Side-chain recognition between a minibinder and a Bacteroidota ATPase

A lone histidine stands at the head of a glycine-rich loop in the target, an ATPase from Bacteroidota. This loop and a neighbouring helix with several aliphatic side chains form most of the site addressed by a 92-residue minibinder.

Target sequence: MKKLQFLVIGKNQEILETLQRIIENNEGWQAEIQNDEALCYQYIEENQVDIVLLSSGLEEEFEKEIKVFCENSGKEIKVIDHYGGGSGLLKNEVYSLFPNLQP

Starting binder sequence: GLVLKVRFGDRDFYLIFFPIFDKKTGRRIATVIAEPADPNDPYNGFSLELVIPFSDSPVELVRSFAEKVLKNPEYAEAYLVKNPDDYEILEQ

In silico complex, binder last:
């Protein structure tokens, strides 16, 4: 079993709760959801985060800032942009980023 | 959000629609999340978040989802969408 910690960031709480359920249906995957952009940086600094999943409603400037923040964090954090109709299938995105997780 | 159980091909999916007002364009849109309905589906864990035009008609919502999915061959294959009108709404 491979363990993954997700931070799902978006503005719509109901969407976030749905994504959390979908993620946690995968054995070993856990998701924290956050609808307050300002709280994400401290959470990433203080907690284990493997994947940041960007959901709907975020300002483009925030999305750019969080990607740069994760790149500069010195941690192994992958950012997935799931909003906007083109980010792909969640499980496929995860496996492309962590190929050794494939069954 | 509005939940529809929809059949594409021989597989069932839950389509979950979240109406949103898009302040940038002044239009009503919907975010849709799709997932296989069968927990034993071999593709369980494949999900998709898309933005589509909002409609009060469930048929129009599903058709808009299918049209968007067809633009990406990977999505069309994962959700068994072959044309925008070939589906069955099972539950609302």
């Amino acid at each position: 079993m491979k363990k993954l910690q997700f931070l799902v960031i978006g503005k719509n709480q109901e969407i976030l709760e749905t994504l959390q359920r979908i993620i946690e249906n995968n054995e070993g995957w856990q998701a924290e959801i956050q609808n307050d952009e300002a709280l994400c940086y401290q959470y990433i600094e203080e907690n284990q985060v493997d994947i940041v999943l960007l959901s709907s409603g975020l300002e483009e400037e925030f999305e750019k800032e969080i990607k740069v923040f994760c790149e500069n964090s010195g941690k192994e954090i992958k950012v997935i942009d799931h909003y906007g109709g083109g980010s792909g299938l969640l499980k496929n995105e995860v496996y492309s980023l962590f190929p050794n997780l494939q069954p | 959000g509005l939940v529809l159980k929809v059949r594409f091909g021989d597989r069932d999916f839950y389509l979950i629609f979240f109406p949103i007002f898009d302040k940038k364009t002044g239009r009503r849109i919907a975010t849709v999340i799709a997932e296989p309905a069968d927990p034993n589906d071999p593709y369980n864990g494949f999900s998709l978040e898309l933005v589509i035009p909002f409609s009060d008609s469930p048929v129009e919502l599903v058709r808009s989802f299918a049209e968007k999915v067809l633009k990406n061959p990977e999505y069309a294959e994962a959700y068994l969408v072959k044309n925008p009108d070939d589906y069955e709404i099972l539950e609302q």

All structures and effects on binding described here come from computation, and none has been measured. Each mutant is compared with the parent sequence, meaning the best design up to that point. Mutations are always in the binder.

1. The first mutant combines F18R and E74G. Binder Phe18 lies on a strand against target Glu14, Ile15 and Thr18, while the helical Glu74 touches target Leu89 and hydrogen-bonds to Asn92. Predicted affinity falls sharply, and the mutant cannot be placed reliably on the target. A charge beside a nonpolar patch and a glycine within a helix are both plausible liabilities, but their effects cannot be separated.

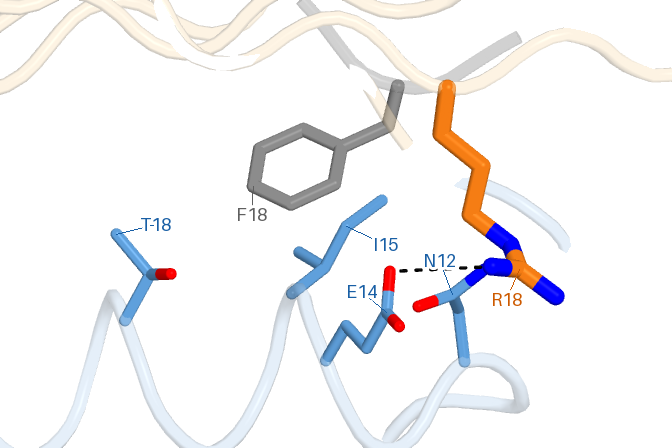
F18R is shown with the old side chain in gray, the new one in orange, and target Asn12, Glu14, Ile15 and Thr18 in blue. In every panel, a dashed line is a polar contact in that particular model; a bond that most other predictions lack is treated as absent in the text.

2. G1D alters the binder's N-terminal glycine, whose backbone hydrogen-bonds to target Glu14, and I20S replaces a strand residue that grazes target Asn12 and Ile15. The pair is predicted to be neutral and is not kept. Asp1 brings a like charge near target Glu14, and Ser20 makes no lasting contact, so both positions appear peripheral.

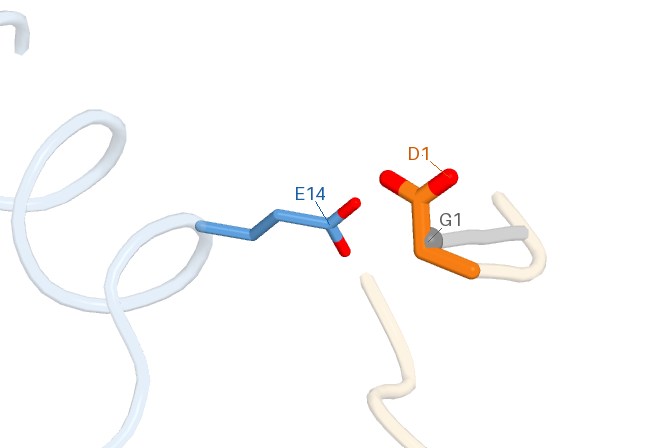
G1D is shown beside target Glu14.

3. I16Q and F18I change one binder strand, where Ile16 brushes target Thr18 and Arg21 and Phe18 rests on the same target helix. Predicted binding is weaker, and no dependable binding geometry emerges. As in mutant 1, loss of the aromatic ring may matter, though a second mutation again clouds the reading.

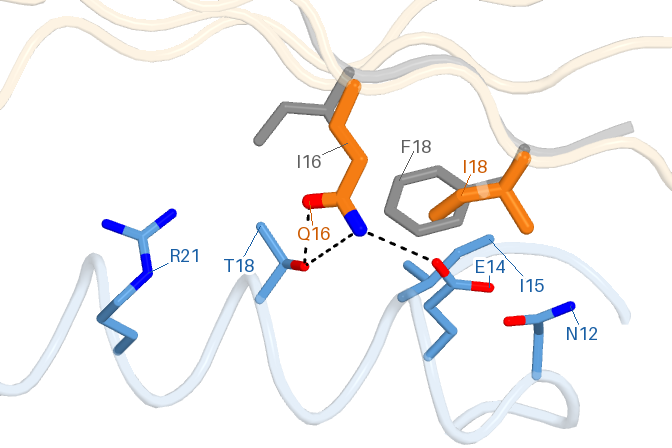
F18I and I16Q are shown with target Asn12, Glu14, Ile15, Thr18 and Arg21.

4. G1Y puts a large ring on the terminal residue whose backbone bonds to target Glu14. Predicted affinity is essentially unchanged, and the parent sequence stands. Tyr1 only skims that glutamate, which suggests that the original hydrogen bond contributes little.

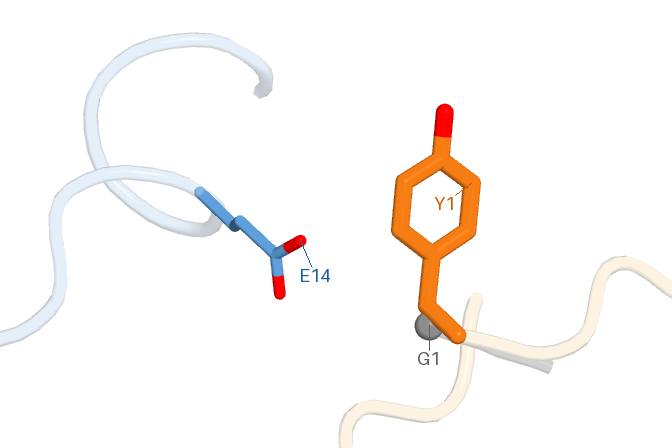
G1Y is shown beside target Glu14.

5. I33L changes a strand residue lying against target Thr18 and Leu19, and F46K a loop residue covering target Leu89, Lys91 and Asn92. The combination is predicted to be strongly deleterious, leaving no trustworthy model of the complex. The new lysine may be repelled by target Lys91, or leucine may suit the strand less well than β-branched isoleucine.

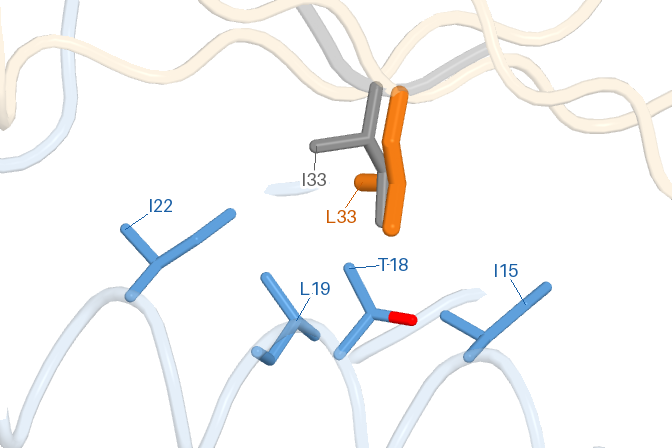
I33L is shown with target Ile15, Thr18, Leu19 and Ile22.

6. F46T exchanges the same phenyl ring, next to target Leu89, Lys91 and Asn92, for a small polar side chain. Predicted affinity rises, and this mutant becomes the parent sequence. Thr46 touches target Lys91 and hydrogen-bonds to its backbone, while binder Glu49 loses contact with target His82. The exposed main chain here probably prefers a short hydrogen-bonding partner to a bulky cover.

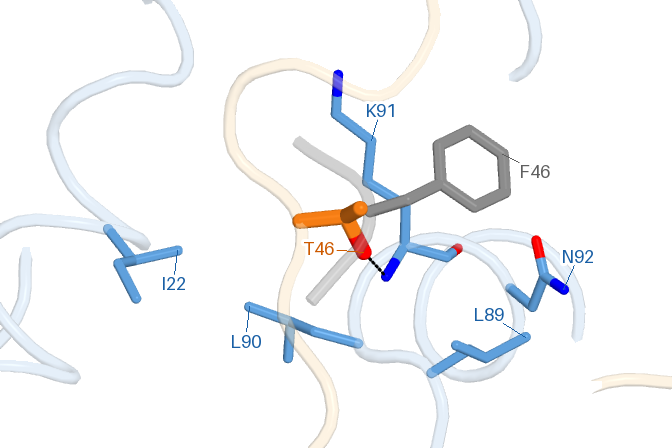
F46T is shown with target Ile22, Leu89, Leu90, Lys91 and Asn92.

7. N44W enlarges a loop residue that hydrogen-bonds through its backbone to target Lys91. The mutation is expected to hurt and is set aside. The binder adopts a different orientation, with Trp44 against target Ile15 and Thr18. The indole may find this nonpolar patch at the expense of the original fit.

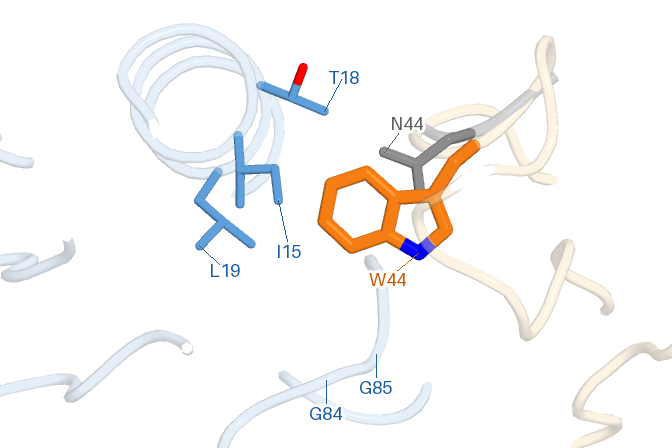
N44W is shown with the old binder laid onto the new pose, near target Ile15, Thr18, Leu19, Gly84 and Gly85.

8. L48Q replaces a strand leucine touching target Gly88 and Leu89, and A78Y a helical alanine that also meets Leu89. Predicted binding is about the same, so neither is carried forward. Gln48 shifts to target Gly85, and Tyr78 stays on target Leu89 as binder Glu74 leaves it. Small gains and losses may cancel.

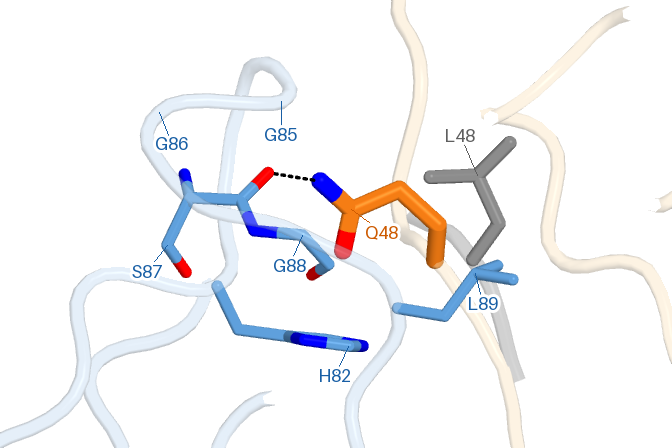
L48Q is shown with target His82 and the stretch from Gly85 to Leu89.

9. N44W is now paired with S47Y. In the parent sequence, the Asn44 backbone bonds to target Lys91, while Ser47, in the same loop, touches target Ile22 and shares a main-chain hydrogen bond with Leu90. The pair is predicted to be beneficial, and both are retained. Tyr47 reaches among target Leu19, Ile22, Leu53, His82 and Leu90, and Trp44 keeps its backbone bond while resting on target Asn25. Since N44W alone is unfavorable, the gain probably comes from tyrosine filling a largely hydrophobic pocket.

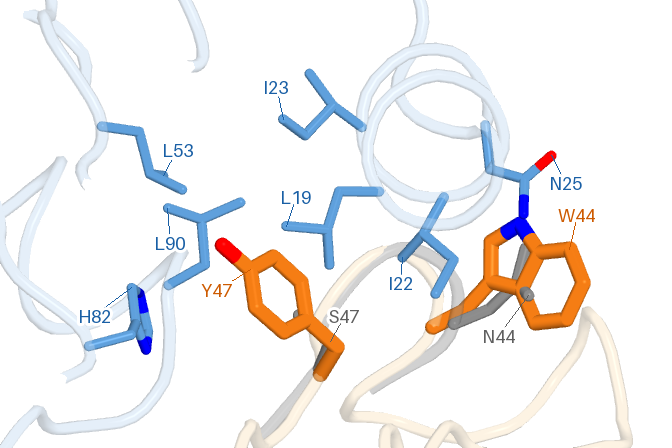
S47Y and N44W are shown with target Leu19, Ile22, Asn25, Leu53, His82 and Leu90.

10. Y47Q substitutes a flexible amide for the ring in that pocket. Predicted affinity falls steeply. Gln47 still meets target Leu19, Ile22 and Leu90 and restores the main-chain bond to Leu90, but it misses Leu53 and His82. That bond seems a poor exchange for a buried ring.

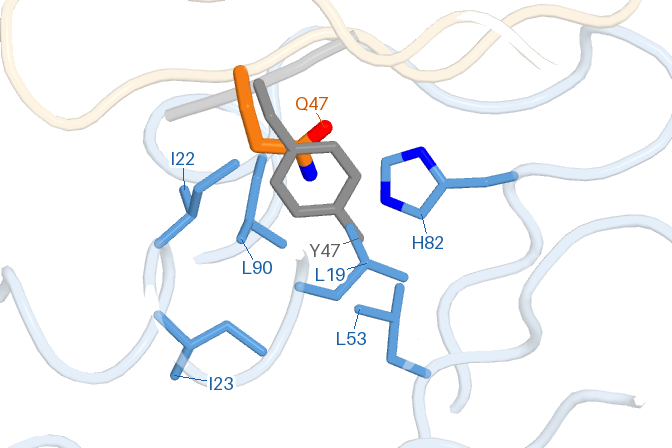
Y47Q is shown with target Leu19, Ile22, Leu53, His82 and Leu90.

11. Y43F and T46D alter the binder loop where Tyr43 contacts target Leu89 and Thr46 contacts target Lys91. Predicted binding is stronger, giving a new parent sequence. Phe43 stays on target Leu89, while Asp46 lies against target Leu89 and Leu90 and hydrogen-bonds to the backbone of Leu90 and Lys91. A carboxylate suits the free amide groups at the start of a helix, which may explain the gain, although neither mutation is tested alone.

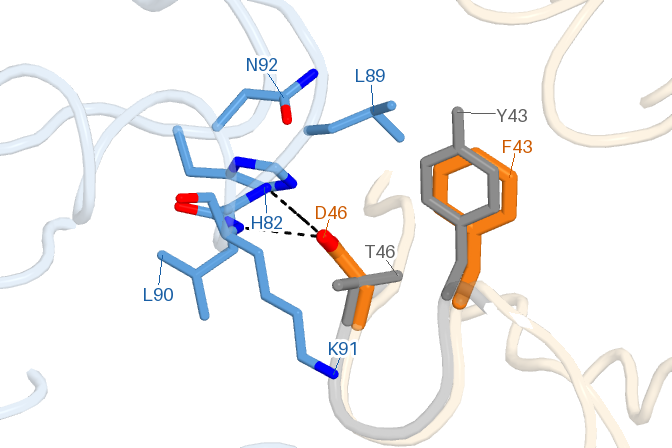
T46D and Y43F are shown with target His82, Leu89, Leu90, Lys91 and Asn92.

12. T31V changes a strand threonine touching target Ile15, and F43Y restores the hydroxyl to the ring beside target Leu89. Together they are expected to help, and both enter the parent sequence. Each residue keeps its partner. Elsewhere, binder Asn72 and Glu74 gain hydrogen bonds to the target backbone at Ser87 and Leu89, respectively. Valine may match the nonpolar isoleucine better, but the credit cannot be assigned to either mutation.

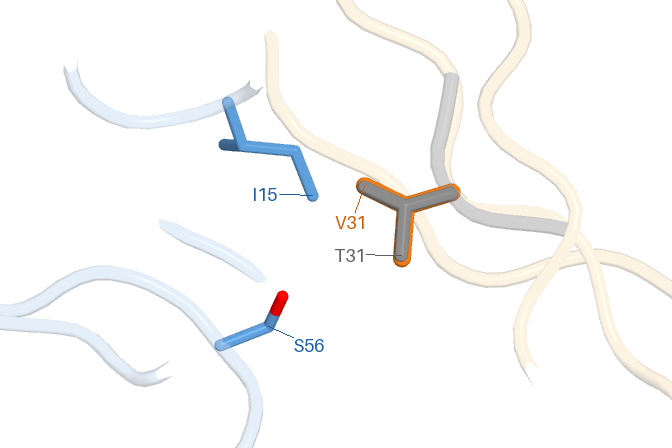
T31V is shown with target Ile15 and Ser56.

13. E49H and E74K replace two binder carboxylates. Glu49, on a strand, hydrogen-bonds to target Ser55 and Ser56, touches Tyr83 and pairs its backbone with Gly84. Glu74 lies along target Gly88 and Leu89, bonding to the Leu89 backbone and to Asn92. The mutant is predicted to be deleterious. His49 leaves the serines for target His82 and pairs with the Ser87 backbone, while Lys74 scarcely reaches the target. Lost hydrogen bonds at either position could be responsible.

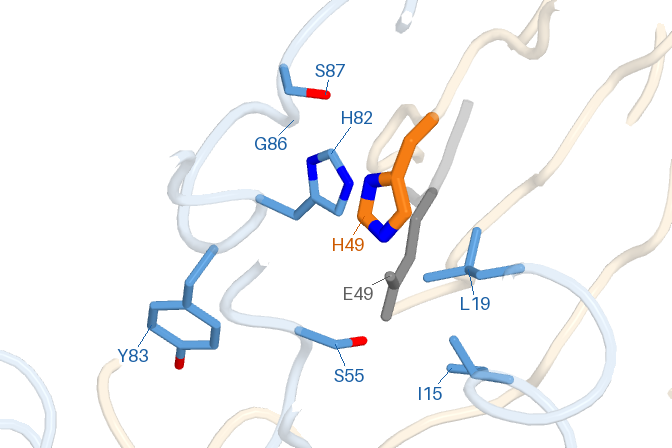
E49H is shown with target Ser55, His82, Tyr83, Gly86 and Ser87.

14. E49V alone replaces the glutamate that engages target Ser55 and Ser56. Predicted affinity falls. Val49 makes only a main-chain bond to target Ser87, and binder Tyr47 loses touch with target Leu53. The glutamate therefore appears both to secure the serines and to help seat the nearby tyrosine.

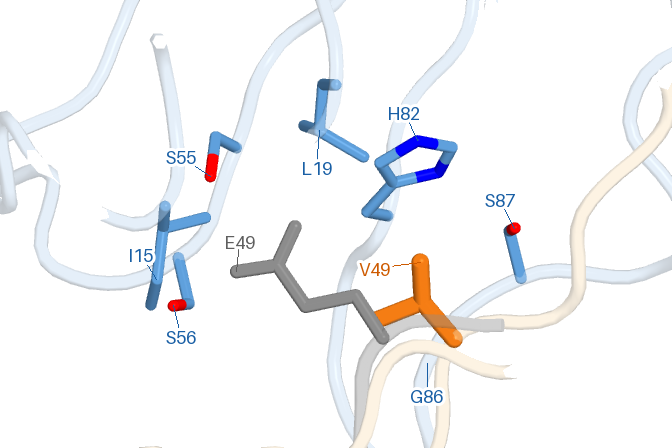
E49V is shown with target Ser55, Ser56, His82, Gly86 and Ser87.

15. D46S and E49D shorten two acidic side chains, the first bonded to the backbone of target Leu90 and Lys91, the second to target Ser55 and Ser56. Predicted binding is far weaker. Ser46 preserves the backbone bonds, though without a charge, whereas Asp49 turns to target Ser87 and binder Tyr47 again parts from target Leu53. Aspartate is probably too short to reach the glutamate's partners.

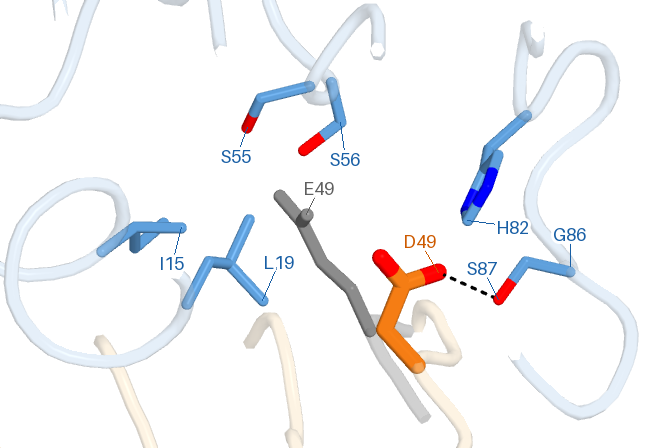
E49D is shown with target Ser55, Ser56, His82, Gly86 and Ser87.

16. Y47L and Y75L exchange two tyrosines for leucine. Tyr47 occupies the pocket, and the helical Tyr75 lies along the target's glycine-rich loop, hydrogen-bonding to Ser87. The pair is expected to hurt. Leu47 falls short of target Leu53 and His82, and Leu75 retains only target Gly88 and Leu89. Hydrophobicity alone seems insufficient at one or both positions.

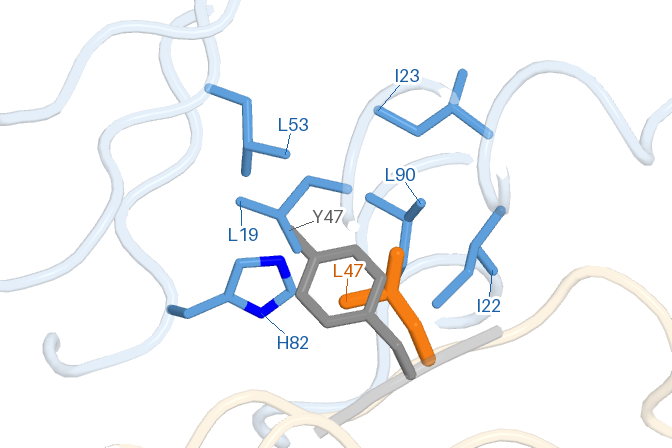
Y47L is shown with target Leu19, Ile22, Leu53, His82 and Leu90.

17. L4F changes a strand residue with no persistent target contact, and E49D shortens the partner of target Ser55 and Ser56. Predicted affinity falls. Phe4 also makes no lasting contact, while Asp49 bonds to target His82 and the Ser87 backbone instead of those serines, again suggesting inadequate reach. The larger loss in mutant 15 hints that D46S carries a cost of its own.

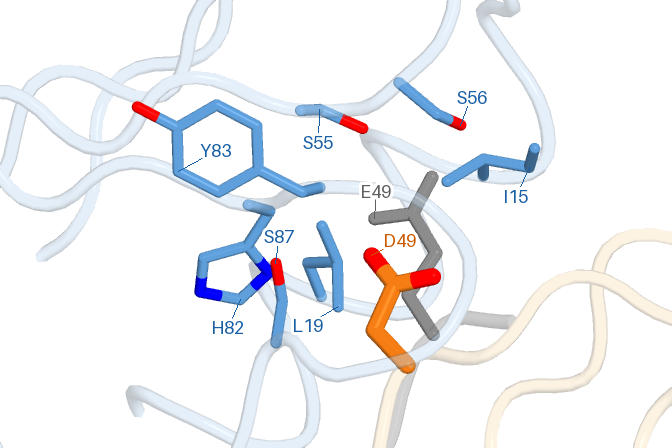
E49D is shown with target Ser55, Ser56, His82, Tyr83 and Ser87.

Mutant 12 is the best of the series, with predicted binding far stronger than that of the starting design. It carries T31V, N44W, F46D and S47Y.

Final binder sequence: GLVLKVRFGDRDFYLIFFPIFDKKTGRRIAVVIAEPADPNDPYWGDYLELVIPFSDSPVELVRSFAEKVLKNPEYAEAYLVKNPDDYEILEQ

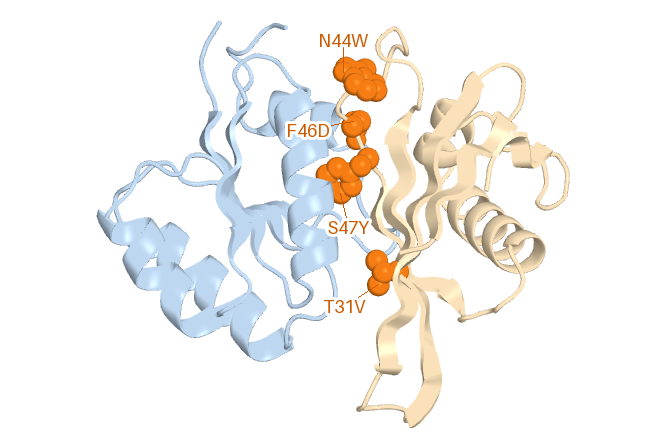
The whole final complex is shown with the target in pale blue, the binder in pale orange, and side chains that differ from the start as orange spheres.

The predictions favor an interface centred on binder positions 46, 47 and 49. Position 47 does best with tyrosine, whose ring reaches past target Leu19, Ile22 and Leu90 to Leu53 and His82. Position 49 favors glutamate, long enough to hydrogen-bond to target Ser55 and Ser56. Position 46 favors a short hydrogen-bond acceptor, aspartate in the best design, facing the backbone of target Leu90 and Lys91.

Support for the surrounding positions is less direct, because it comes from paired mutations. The favored design sets nonpolar Phe18, Val31 and Ile33 against the target helix around Ile15, and Glu74 and Tyr75 along the target's glycine-rich loop. The predictions argue against smaller side chains at 47, against histidine, valine or aspartate at 49, and against tryptophan at 44 without tyrosine at 47. More tentatively, they also disfavor positive charge at binder positions 18, 46 and 74.